# Design review: a nanobody against a Mycobacteriaceae DUF7832 domain-containing protein

Target sequence: MPIDDAGWHYDTCSEHGLHRDHAATHIGMFFAWLAHHGLANQDNVDIAALLDRSLTPGSFLLQRYCGEIHGFMITTRGWAFSKASYRAYLEMYRHIPIIAQYPVTYAAPDTWDTYDAVAPTIQQTYAVFCAQTE

Starting nanobody, numbered sequentially rather than by an antibody scheme: QVQLQESGGGLVQAGGSLRLSCAASGSSDPIKSVGWYRQAPGKQREFVAISYEDLTIFAGSVKGRFTISRDNAKNTVYLQMNSLEPEDTAVYYCNVSRREIIYWGQGTQVTVSA

In silico complex, binder last:
């Protein structure tokens, strides 16, 4: 029941010669955005390393939460947004120039520079979600 | 193996319209999603639009002036650009997603004269 799971992407990473940690990059970027916008459930998860940027988003998710985003990690509103918009996020993610410059989406680096390029796209998906539900 | 070709660029006066095409060849797989980006001289490539299923999102600077349509029989996506302004002058690029792989076109020049 997670929103996404790095393990679901391991075969694709392997097919393209990538270390499996690359499977978590796009997932971590999404969760980091949730954390920065009050949609992570801080009663259940410690997001300090995302707020002070001491871990990169993919590494944070891998090291702390098995490369998964589960419902307990996010607020009720964060869950509703994620269920409605995560597939749209994945499609938009692929097209972002910093991501799309690589032969495959998973090759994009797990860095805060990548996050800063991706976050506006997540914000745009959230705006669409808000317009449709509010 | 998959090839993309943008076309439809050119010179147009401010207030005019152009329709760009992004045509895919080399595969029978349908276009899953498309992104449009543009790059003006001396600037970084910027987002213009993305289309996936029923969802279309435009950059704020072009919203209401640009629309996207598709012809799946021809594996072609169109960007209709209306009410063009000199600030829309740029090379326009499409990229498409097929089976988790992103393909870029080579770009088509759009020039809007005052």
């Amino acid at each position: 029941m997670p929103i996404d799971d790095a393990g679901w992407h391991y075969d694709t990473c392997s097919e393209h010669g990538l270390h499996r940690d690359h499977a978590a990059t796009h997932i971590g970027m999404f969760f980091a955005w949730l954390a920065h916008h009050g949609l992570a459930n801080q009663d259940n998860v410690d997001i300090a390393a995302l707020l002070d940027r001491s871990l990169t988003p993919g590494s944070f998710l891998l090291q702390r939460y098995c490369g998964e985003i589960h419902g307990f990690m996010i607020t009720t509103r964060g869950w509703a947004f994620s269920k409605a918009s995560y597939r749209a996020y994945l499609e938009m993610y692929r097209h972002i120039p910093i991501i799309a410059q690589y032969p495959v989406t998973y090759a994009a680096p797990d860095t805060w520079d990548t996050y800063d390029a991706v976050a506006p796209t997540i914000q745009q998906t959230y705006a669409v979600f808000c317009a449709q539900t509010e | 193996q998959v090839q993309l070709q943008e076309s439809g660029g050119g010179l147009v006066q401010a207030g005019g319209s152009l329709r760009l095409s992004c045509a895919a060849s080399g595969s029978s797989d349908p276009i899953k999603s498309v992104g449009w980006y543009r790059q003006a001289p001396g600037k970084q490539r910027e987002f213009v639009a993305i289309s996936y299923e029923d969802l279309t999102i435009f950059a704020g600077s072009v919203k209401g002036r640009f629309t996207i349509s598709r012809d799946n029989a021809k594996n072609t996506v169109y960007l209709q650009m209306n009410s063009l302004e000199p600030e829309d002058t740029a090379v326009y690029y499409c990229n498409v997603s097929r089976r988790e792989i992103i393909y870029w076109g080579q770009g088509t020049q759009v020039t809007v004269s005052a």

All structures here are computed, and each verdict on binding is a prediction drawn from a modeled interface, not a measurement.

## S33L and L55F

The binder's Ser33, in CDR1, hydrogen-bonds to target Glu91 and His95 and lies against the histidine. Its Leu55, in CDR2, rests on target Ala88. This mutant enlarges both side chains.

For binding to the target, the pair is predicted to be harmful, and the starting design remains the running best. The mutant has no reliable modeled placement. Leucine cannot make serine's side-chain hydrogen bonds, a plausible cost, although the bulkier Phe55 may also contribute.

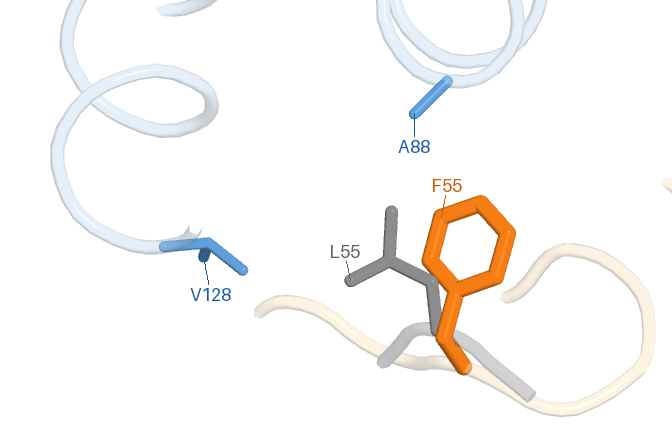
L55F overlaid on the earlier design's pose, with the old side chain gray, the new one orange, and target Ala88 and Val128 blue. Each close-up shows one of several predicted models, with close polar atoms joined by dashes; the text follows the consensus of the predictions, so the two can differ.

## I57E and I101L

I57E puts a charge at the binder's CDR2 Ile57, which sits against target Met92, Gln124 and Val128. I101L reshapes CDR3 Ile101, which only grazes target His16 and Pro103.

When these edits are applied, contact with the target is expected to weaken. No dependable binding geometry emerges. Glutamate likely suits the largely nonpolar patch poorly, since it would shed water without gaining a countercharge, but this mutant does not separate the edits.

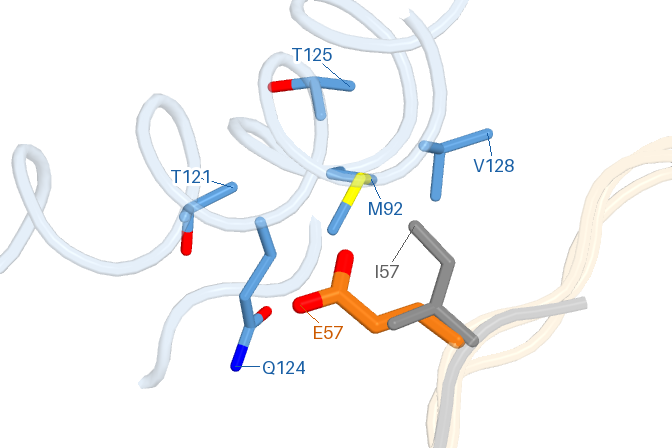
I57E overlaid on the earlier design's pose, near target Met92, Gln124 and Val128.

## V34I and Y52Q

The binder's Val34, in CDR1, has only marginal contact with target His95. Its Tyr52, in CDR2, hydrogen-bonds to target Arg87 and leans on Glu91.

Predicted binding after V34I and Y52Q is worse than that of the running best, and the complex is too uncertain to assign contacts. Flexible, polar glutamine may be a poor replacement for the ring's broad surface. Position 34 usually faces a nanobody's core, so extra bulk there could also shift its neighbors.

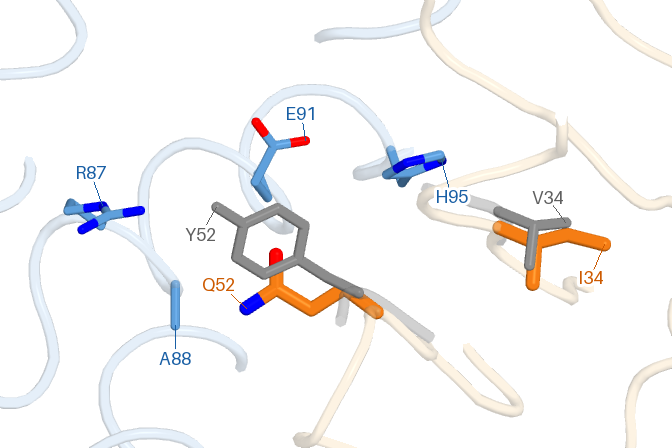
Y52Q and V34I with target Arg87, Ala88, Glu91 and His95.

## E100D and I102S

Both edits shorten side chains in the binder's CDR3. Glu100 forms a salt bridge with target Arg94, and Ile102 lies against target Arg94 and Ala100.

Relative to the running best, this mutant is predicted to bind worse. The model finds no convincing way to seat it. Aspartate keeps the charge with less reach, and serine gives up most of isoleucine's nonpolar surface, so either could be responsible.

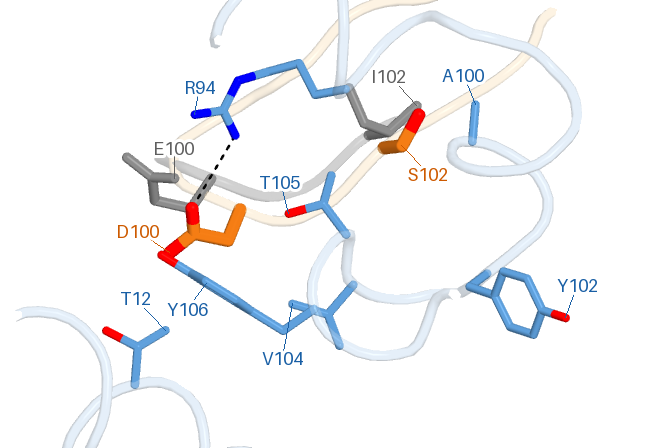
E100D and I102S with target residues including Arg94, Ala100 and Thr105.

## L55I and I101L

Two binder residues change into their isomers: Leu55, which touches target Ala88, and Ile101, at the fringe of target His16 and Pro103. Only the branching differs.

The computed effect on binding is beneficial, and both edits are carried forward in the new running best. Ile55 has no consistent target contact in this model, while Leu101 brushes target His16, Pro103 and Val104.

More happens elsewhere. The binder's Tyr52 gains contact with target Ala88, and target Arg94 now meets the binder's Ser97 and hydrogen-bonds to the backbone of its Arg99. In exchange, binder Glu100 loses its salt bridge to Arg94, Tyr37 loses its hydrogen bond to the backbone of target Ile96, and Ile57 leaves target Val128. The edited residues' own contacts do not explain the gain, which may come from the loops settling differently.

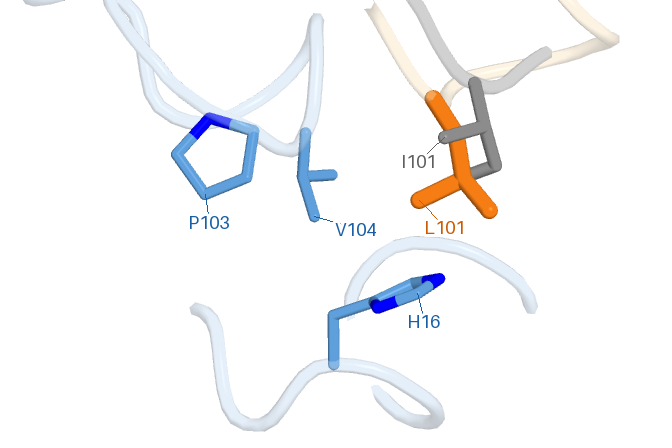
I101L beside target His16, Pro103 and Val104.

## Y52N and E100I

In the running best, the binder's Tyr52 covers target Ala88 and Glu91. Its Glu100 now nestles among target Thr12, His16 and Tyr106, near the like charge of Glu15. It hydrogen-bonds to His16 and, through its backbone, to target Thr105.

With Y52N and E100I applied, the modeled interaction weakens, and no trustworthy pose remains. Isoleucine would relieve any repulsion from Glu15, but its side chain cannot hydrogen-bond to His16. That loss, or the small polar asparagine replacing a ring, may outweigh the relief.

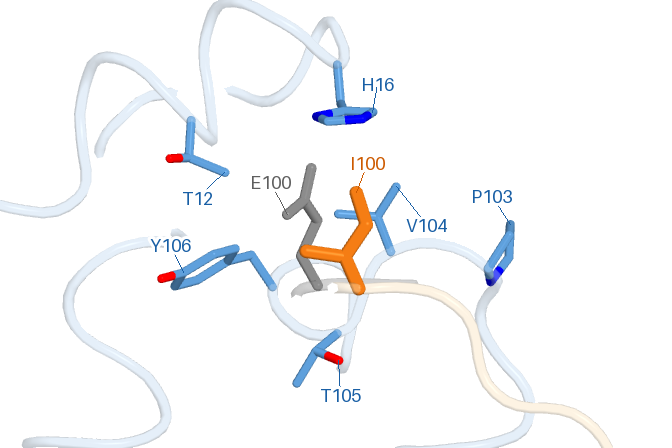
E100I with target residues including Thr12, His16, Thr105 and Tyr106.

## Y52I and I102V

Y52I puts an aliphatic side chain where the binder's ring meets target Ala88 and Glu91. I102V trims the binder's Ile102, which touches target Ala100 and shares a backbone-to-backbone hydrogen bond with Pro103.

Predicted binding is on par with that of the running best, and neither edit is kept. Ile52 contacts target Glu91 and Met92. Val102 retains both earlier interactions and adds target Thr105. An aromatic ring therefore seems dispensable at position 52 when a sizable nonpolar group replaces it.

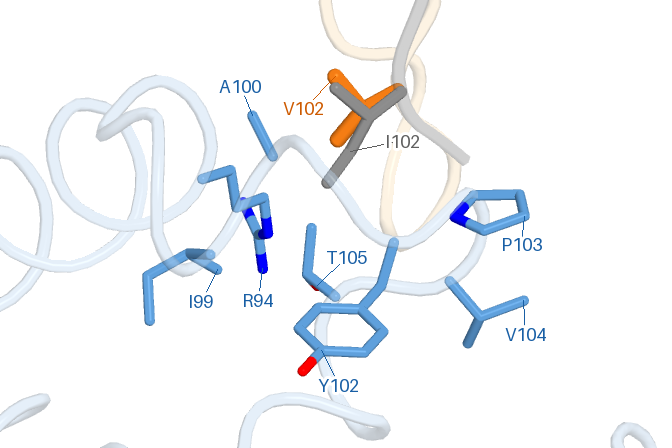
I102V with target residues including Ala100, Pro103 and Thr105.

## S33I and Y52F

Each edit removes a hydroxyl from the binder. Ser33 touches and hydrogen-bonds to target His95, while Tyr52 lies over target Ala88 and Glu91.

Compared with the running best, this mutant is expected to bind far worse, and its position on the target is unresolved. Phenylalanine preserves the ring, and position 52 has just accepted isoleucine, so suspicion falls on S33I. A branched hydrocarbon there probably crowds His95 while taking away a hydrogen bond.

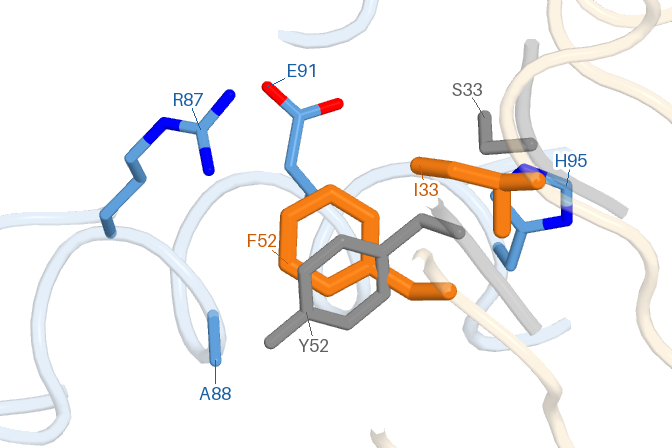
Y52F and S33I with target Arg87, Ala88, Glu91 and His95.

## S33D and Y52V

The binder's Ser33, a hydrogen-bond partner of target His95, becomes aspartate. Its Tyr52, against target Ala88 and Glu91, shrinks to valine.

For binding, the combination is predicted to be very harmful. It yields no credible complex to inspect. Polarity alone may not suffice at position 33, since aspartate is larger than serine and would bring a negative charge near target Glu91. Valine may also be too short to replace the ring.

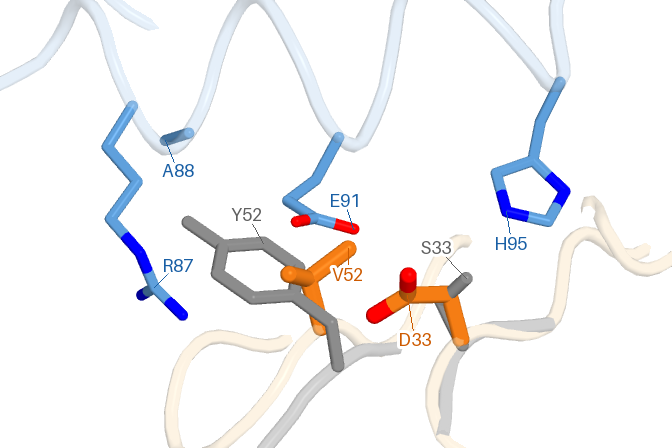
Y52V and S33D overlaid on the earlier design's pose, with target Arg87, Ala88, Glu91 and His95.

## V34M and I102L

V34M lengthens the binder's Val34, which only skims target His95. I102L moves the branch of its Ile102, the residue against target Ala100 and backbone-bonded to Pro103.

Once both are applied, contact with the target is expected to weaken sharply. The model cannot place the mutant with confidence, so contacts offer no explanation. Methionine might disturb the core between binder Ser33 and Gly35, which both engage His95, but this pair alone cannot assign the blame.

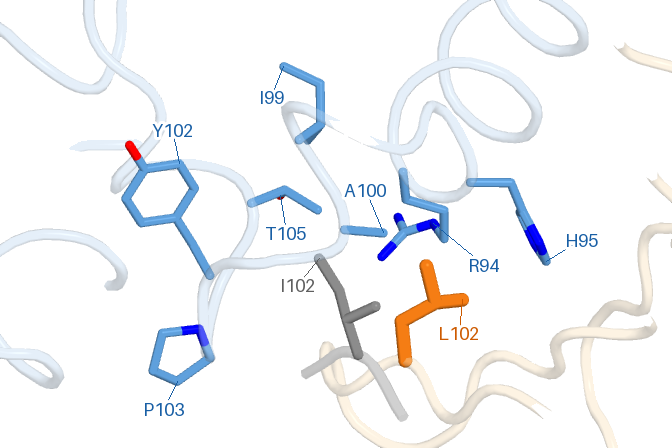
I102L with target residues including Arg94, His95, Ala100 and Pro103.

## S33M and I102V

A long thioether side chain replaces the binder's Ser33 at target His95, and valine replaces its Ile102 at target Ala100 and Pro103.

Computed binding after these edits is far worse than that of the running best, with no well-defined pose. Because I102V is tolerated alongside Y52I, S33M is the likelier cause. Even a flexible side chain appears unable to stand in for the small hydroxyl-bearing one.

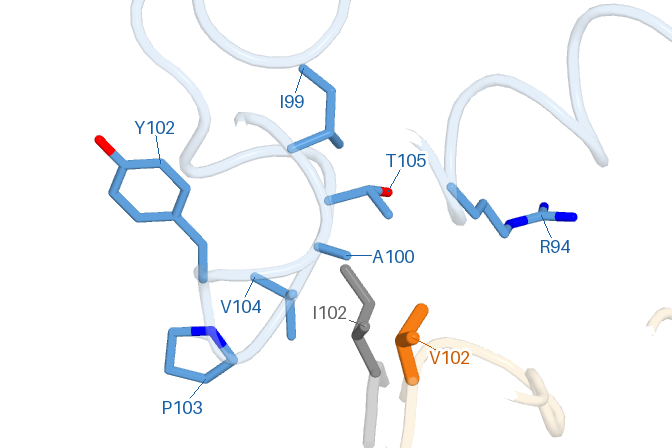
I102V near target Arg94, Ala100, Pro103 and Thr105.

## Y52F and I102T

Y52F removes the hydroxyl from the binder's ring over target Ala88 and Glu91. I102T puts a smaller, partly polar residue where the binder meets target Ala100 and Pro103.

Relative to the running best, the mutant is predicted to bind about the same, and it is not adopted. Phe52 keeps both contacts. Thr102 still touches Ala100 but lacks the backbone bond to Pro103. Target His95 gains packing from binder Ser97 and loses it from Ser33. The tyrosine hydroxyl seems to matter little here, which strengthens the case against S33I in its earlier pairing with Y52F.

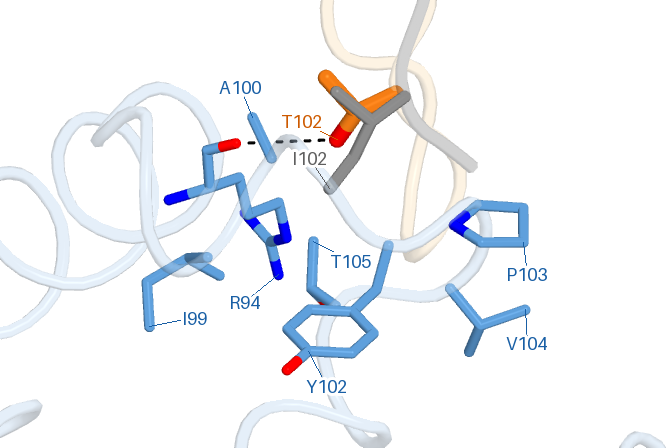
I102T with target residues including Arg94, Ala100 and Pro103.

## S28D and I102L

S28D adds a charge at the binder's CDR1 Ser28, which has no lasting contact with the target. I102L again alters the residue that touches target Ala100 and bonds to the backbone of Pro103.

For binding to the target, this pair is predicted to be strongly beneficial. It becomes the running best, adding to L55I and I101L. Asp28 also makes no stable contact. Leu102 gives up the Pro103 bond but spreads across target Arg94, His95 and Ala100. Binder Ser33 gains packing and a hydrogen bond with target Glu91, the bond going to its backbone, and binder Ile50 reaches target Ile96. Meanwhile the binder's Ile57 loses target Met92, and its Trp104 loses both packing and a hydrogen bond at target Ala100.

Leucine's fit around His95 is an attractive explanation, but an indirect or electrostatic effect of Asp28 cannot be excluded. The result also suggests that V34M is the liability in the earlier I102L mutant.

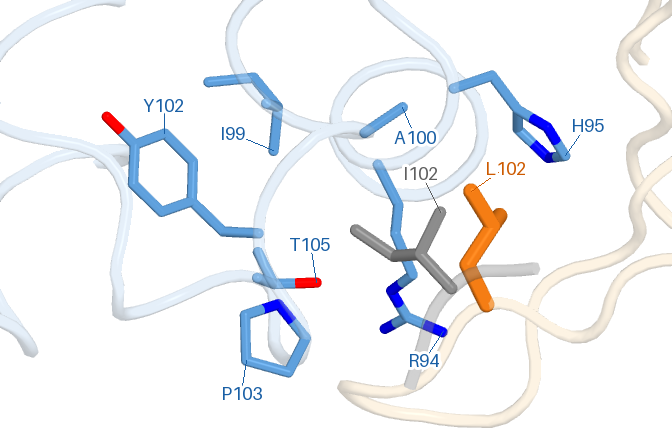
I102L beside target Arg94, His95 and Ala100.

## Y52H and R99N

The binder's Tyr52 now spans target Ala88, Glu91 and Met92. Its Arg99, in CDR3, hydrogen-bonds through the backbone to target Arg94.

When Y52H and R99N are applied, modeled binding weakens greatly. His52 touches the same residues as tyrosine, but Asn99 has no persistent target contact. Binder Ser33 loses its packing against target His95, and binder Glu100 moves away from target Thr12 and Glu15. A side-chain edit can undo a backbone bond by changing a loop's shape, which may happen here. The smaller, more polar histidine may also suit its patch less well.

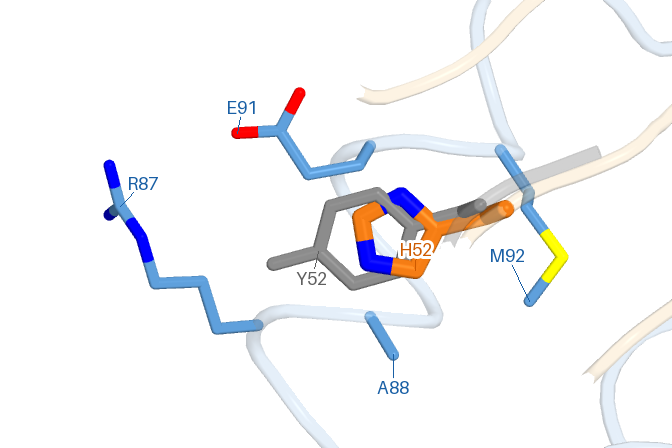
Y52H with target Arg87, Ala88, Glu91 and Met92.

## G35R and V96L

The binder's Gly35, in CDR1, makes a backbone hydrogen bond to target His95, and its CDR3 Val96 lightly touches the same histidine. Both edits add bulk.

Against the running best, this mutant is predicted to bind far worse. No reliable bound arrangement is found. Glycine probably leaves room for His95 to approach the backbone, and arginine would fill that space, though Leu96 could add strain of its own.

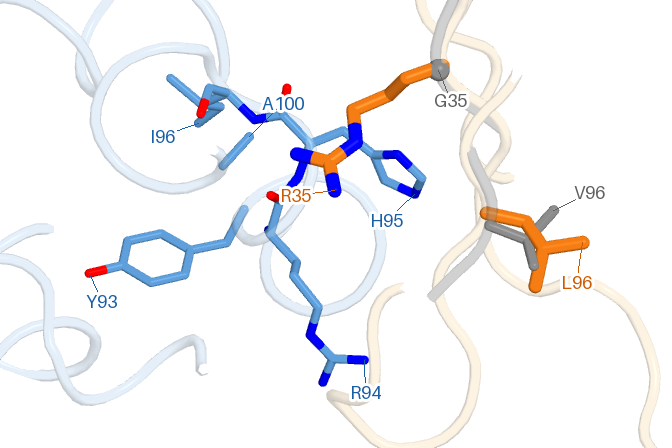
G35R and V96L overlaid on the earlier design's pose, near target Arg94, His95 and Ile96.

## I57F and R98Q

I57F places a ring at the binder's Ile57, now against target Thr121 and Gln124. R98Q neutralizes its CDR3 Arg98, which has only glancing contact with target Arg94.

Expected binding after the pair is far worse than that of the running best. Phe57 meets target Pro120 instead of the former partners, and Gln98 makes no sustained contact. Binder Glu100 loses its hydrogen bond to target His16 and draws away from Thr12 and Glu15. Changes at such separate sites suggest that the binder shifts, which either edit could cause.

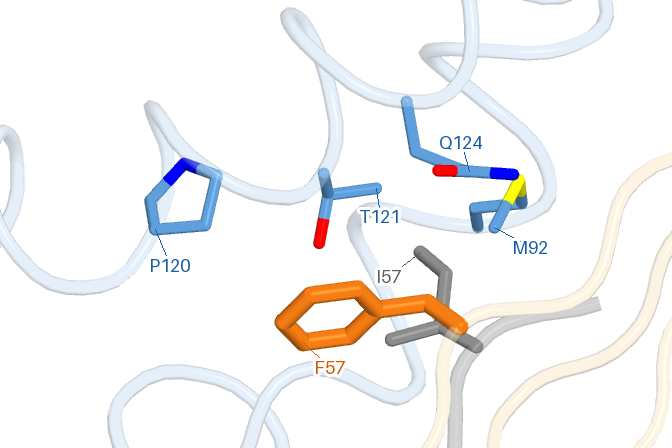
I57F with target Met92, Pro120, Thr121 and Gln124.

## I57T and V96L

The binder's Ile57, against target Thr121 and Gln124, becomes the smaller, more polar threonine. Its Val96, at the edge of target His95, becomes leucine.

The predicted effect on binding is severely harmful, and the pose is too doubtful to read. Threonine may provide too little nonpolar surface. V96L now features in two large predicted losses, consistent with crowding inside the binder, but it is never tested alone.

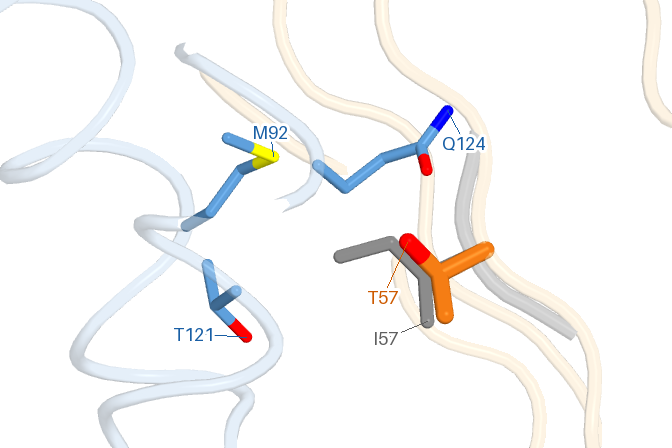
I57T overlaid on the earlier design's pose, with target Met92, Thr121 and Gln124.

## S28D, L55I, I101L and I102L together

The best design overall carries these four edits. It is predicted to bind far better than the start, and its interface is modeled with confidence.

Final sequence: QVQLQESGGGLVQAGGSLRLSCAASGSDDPIKSVGWYRQAPGKQREFVAISYEDITIFAGSVKGRFTISRDNAKNTVYLQMNSLEPEDTAVYYCNVSRRELLYWGQGTQVTVSA

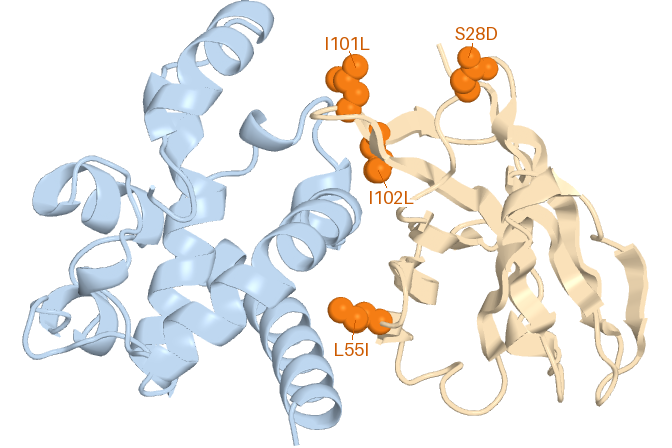
The whole final complex, with the target pale blue, the binder pale orange and the side chains that differ from the start as orange spheres.

## What this target wants from a binder

The predictions favor a close fit around target His95. The binder's Ser33, Asn95 and Gly35 backbone hydrogen-bond to it, Tyr37 bonds to its backbone, and Ile50 and Leu102 supply nonpolar walls. Next door, the binder's framework Tyr37 and Phe47 cover target Pro97.

In CDR2, the models favor hydrophobic side chains against the target's helices. Binder position 52 accepts tyrosine, phenylalanine or isoleucine. In the final complex, Ile55 reaches target Met92, Thr125 and Val128, Ile57 meets target Thr121 and Gln124, and Asp54 adds a hydrogen bond to target Gln132.

In CDR3, they favor a loop that holds the Arg99 backbone at target Arg94, Glu100 at target His16 and Thr105, and Leu101 at target Val104. Position 102 tolerates valine or threonine, while leucine, paired with Asp28, gives the best predicted binding.

The predictions argue most consistently against replacing binder Ser33 with anything larger. They also disfavor mutants with added bulk at binder positions 34, 35 or 96, smaller polar residues at 52, charged, polar or aromatic replacements at 57, or substitutions at 98 through 100. Every mutant carries two edits, so these preferences for single positions remain inferences.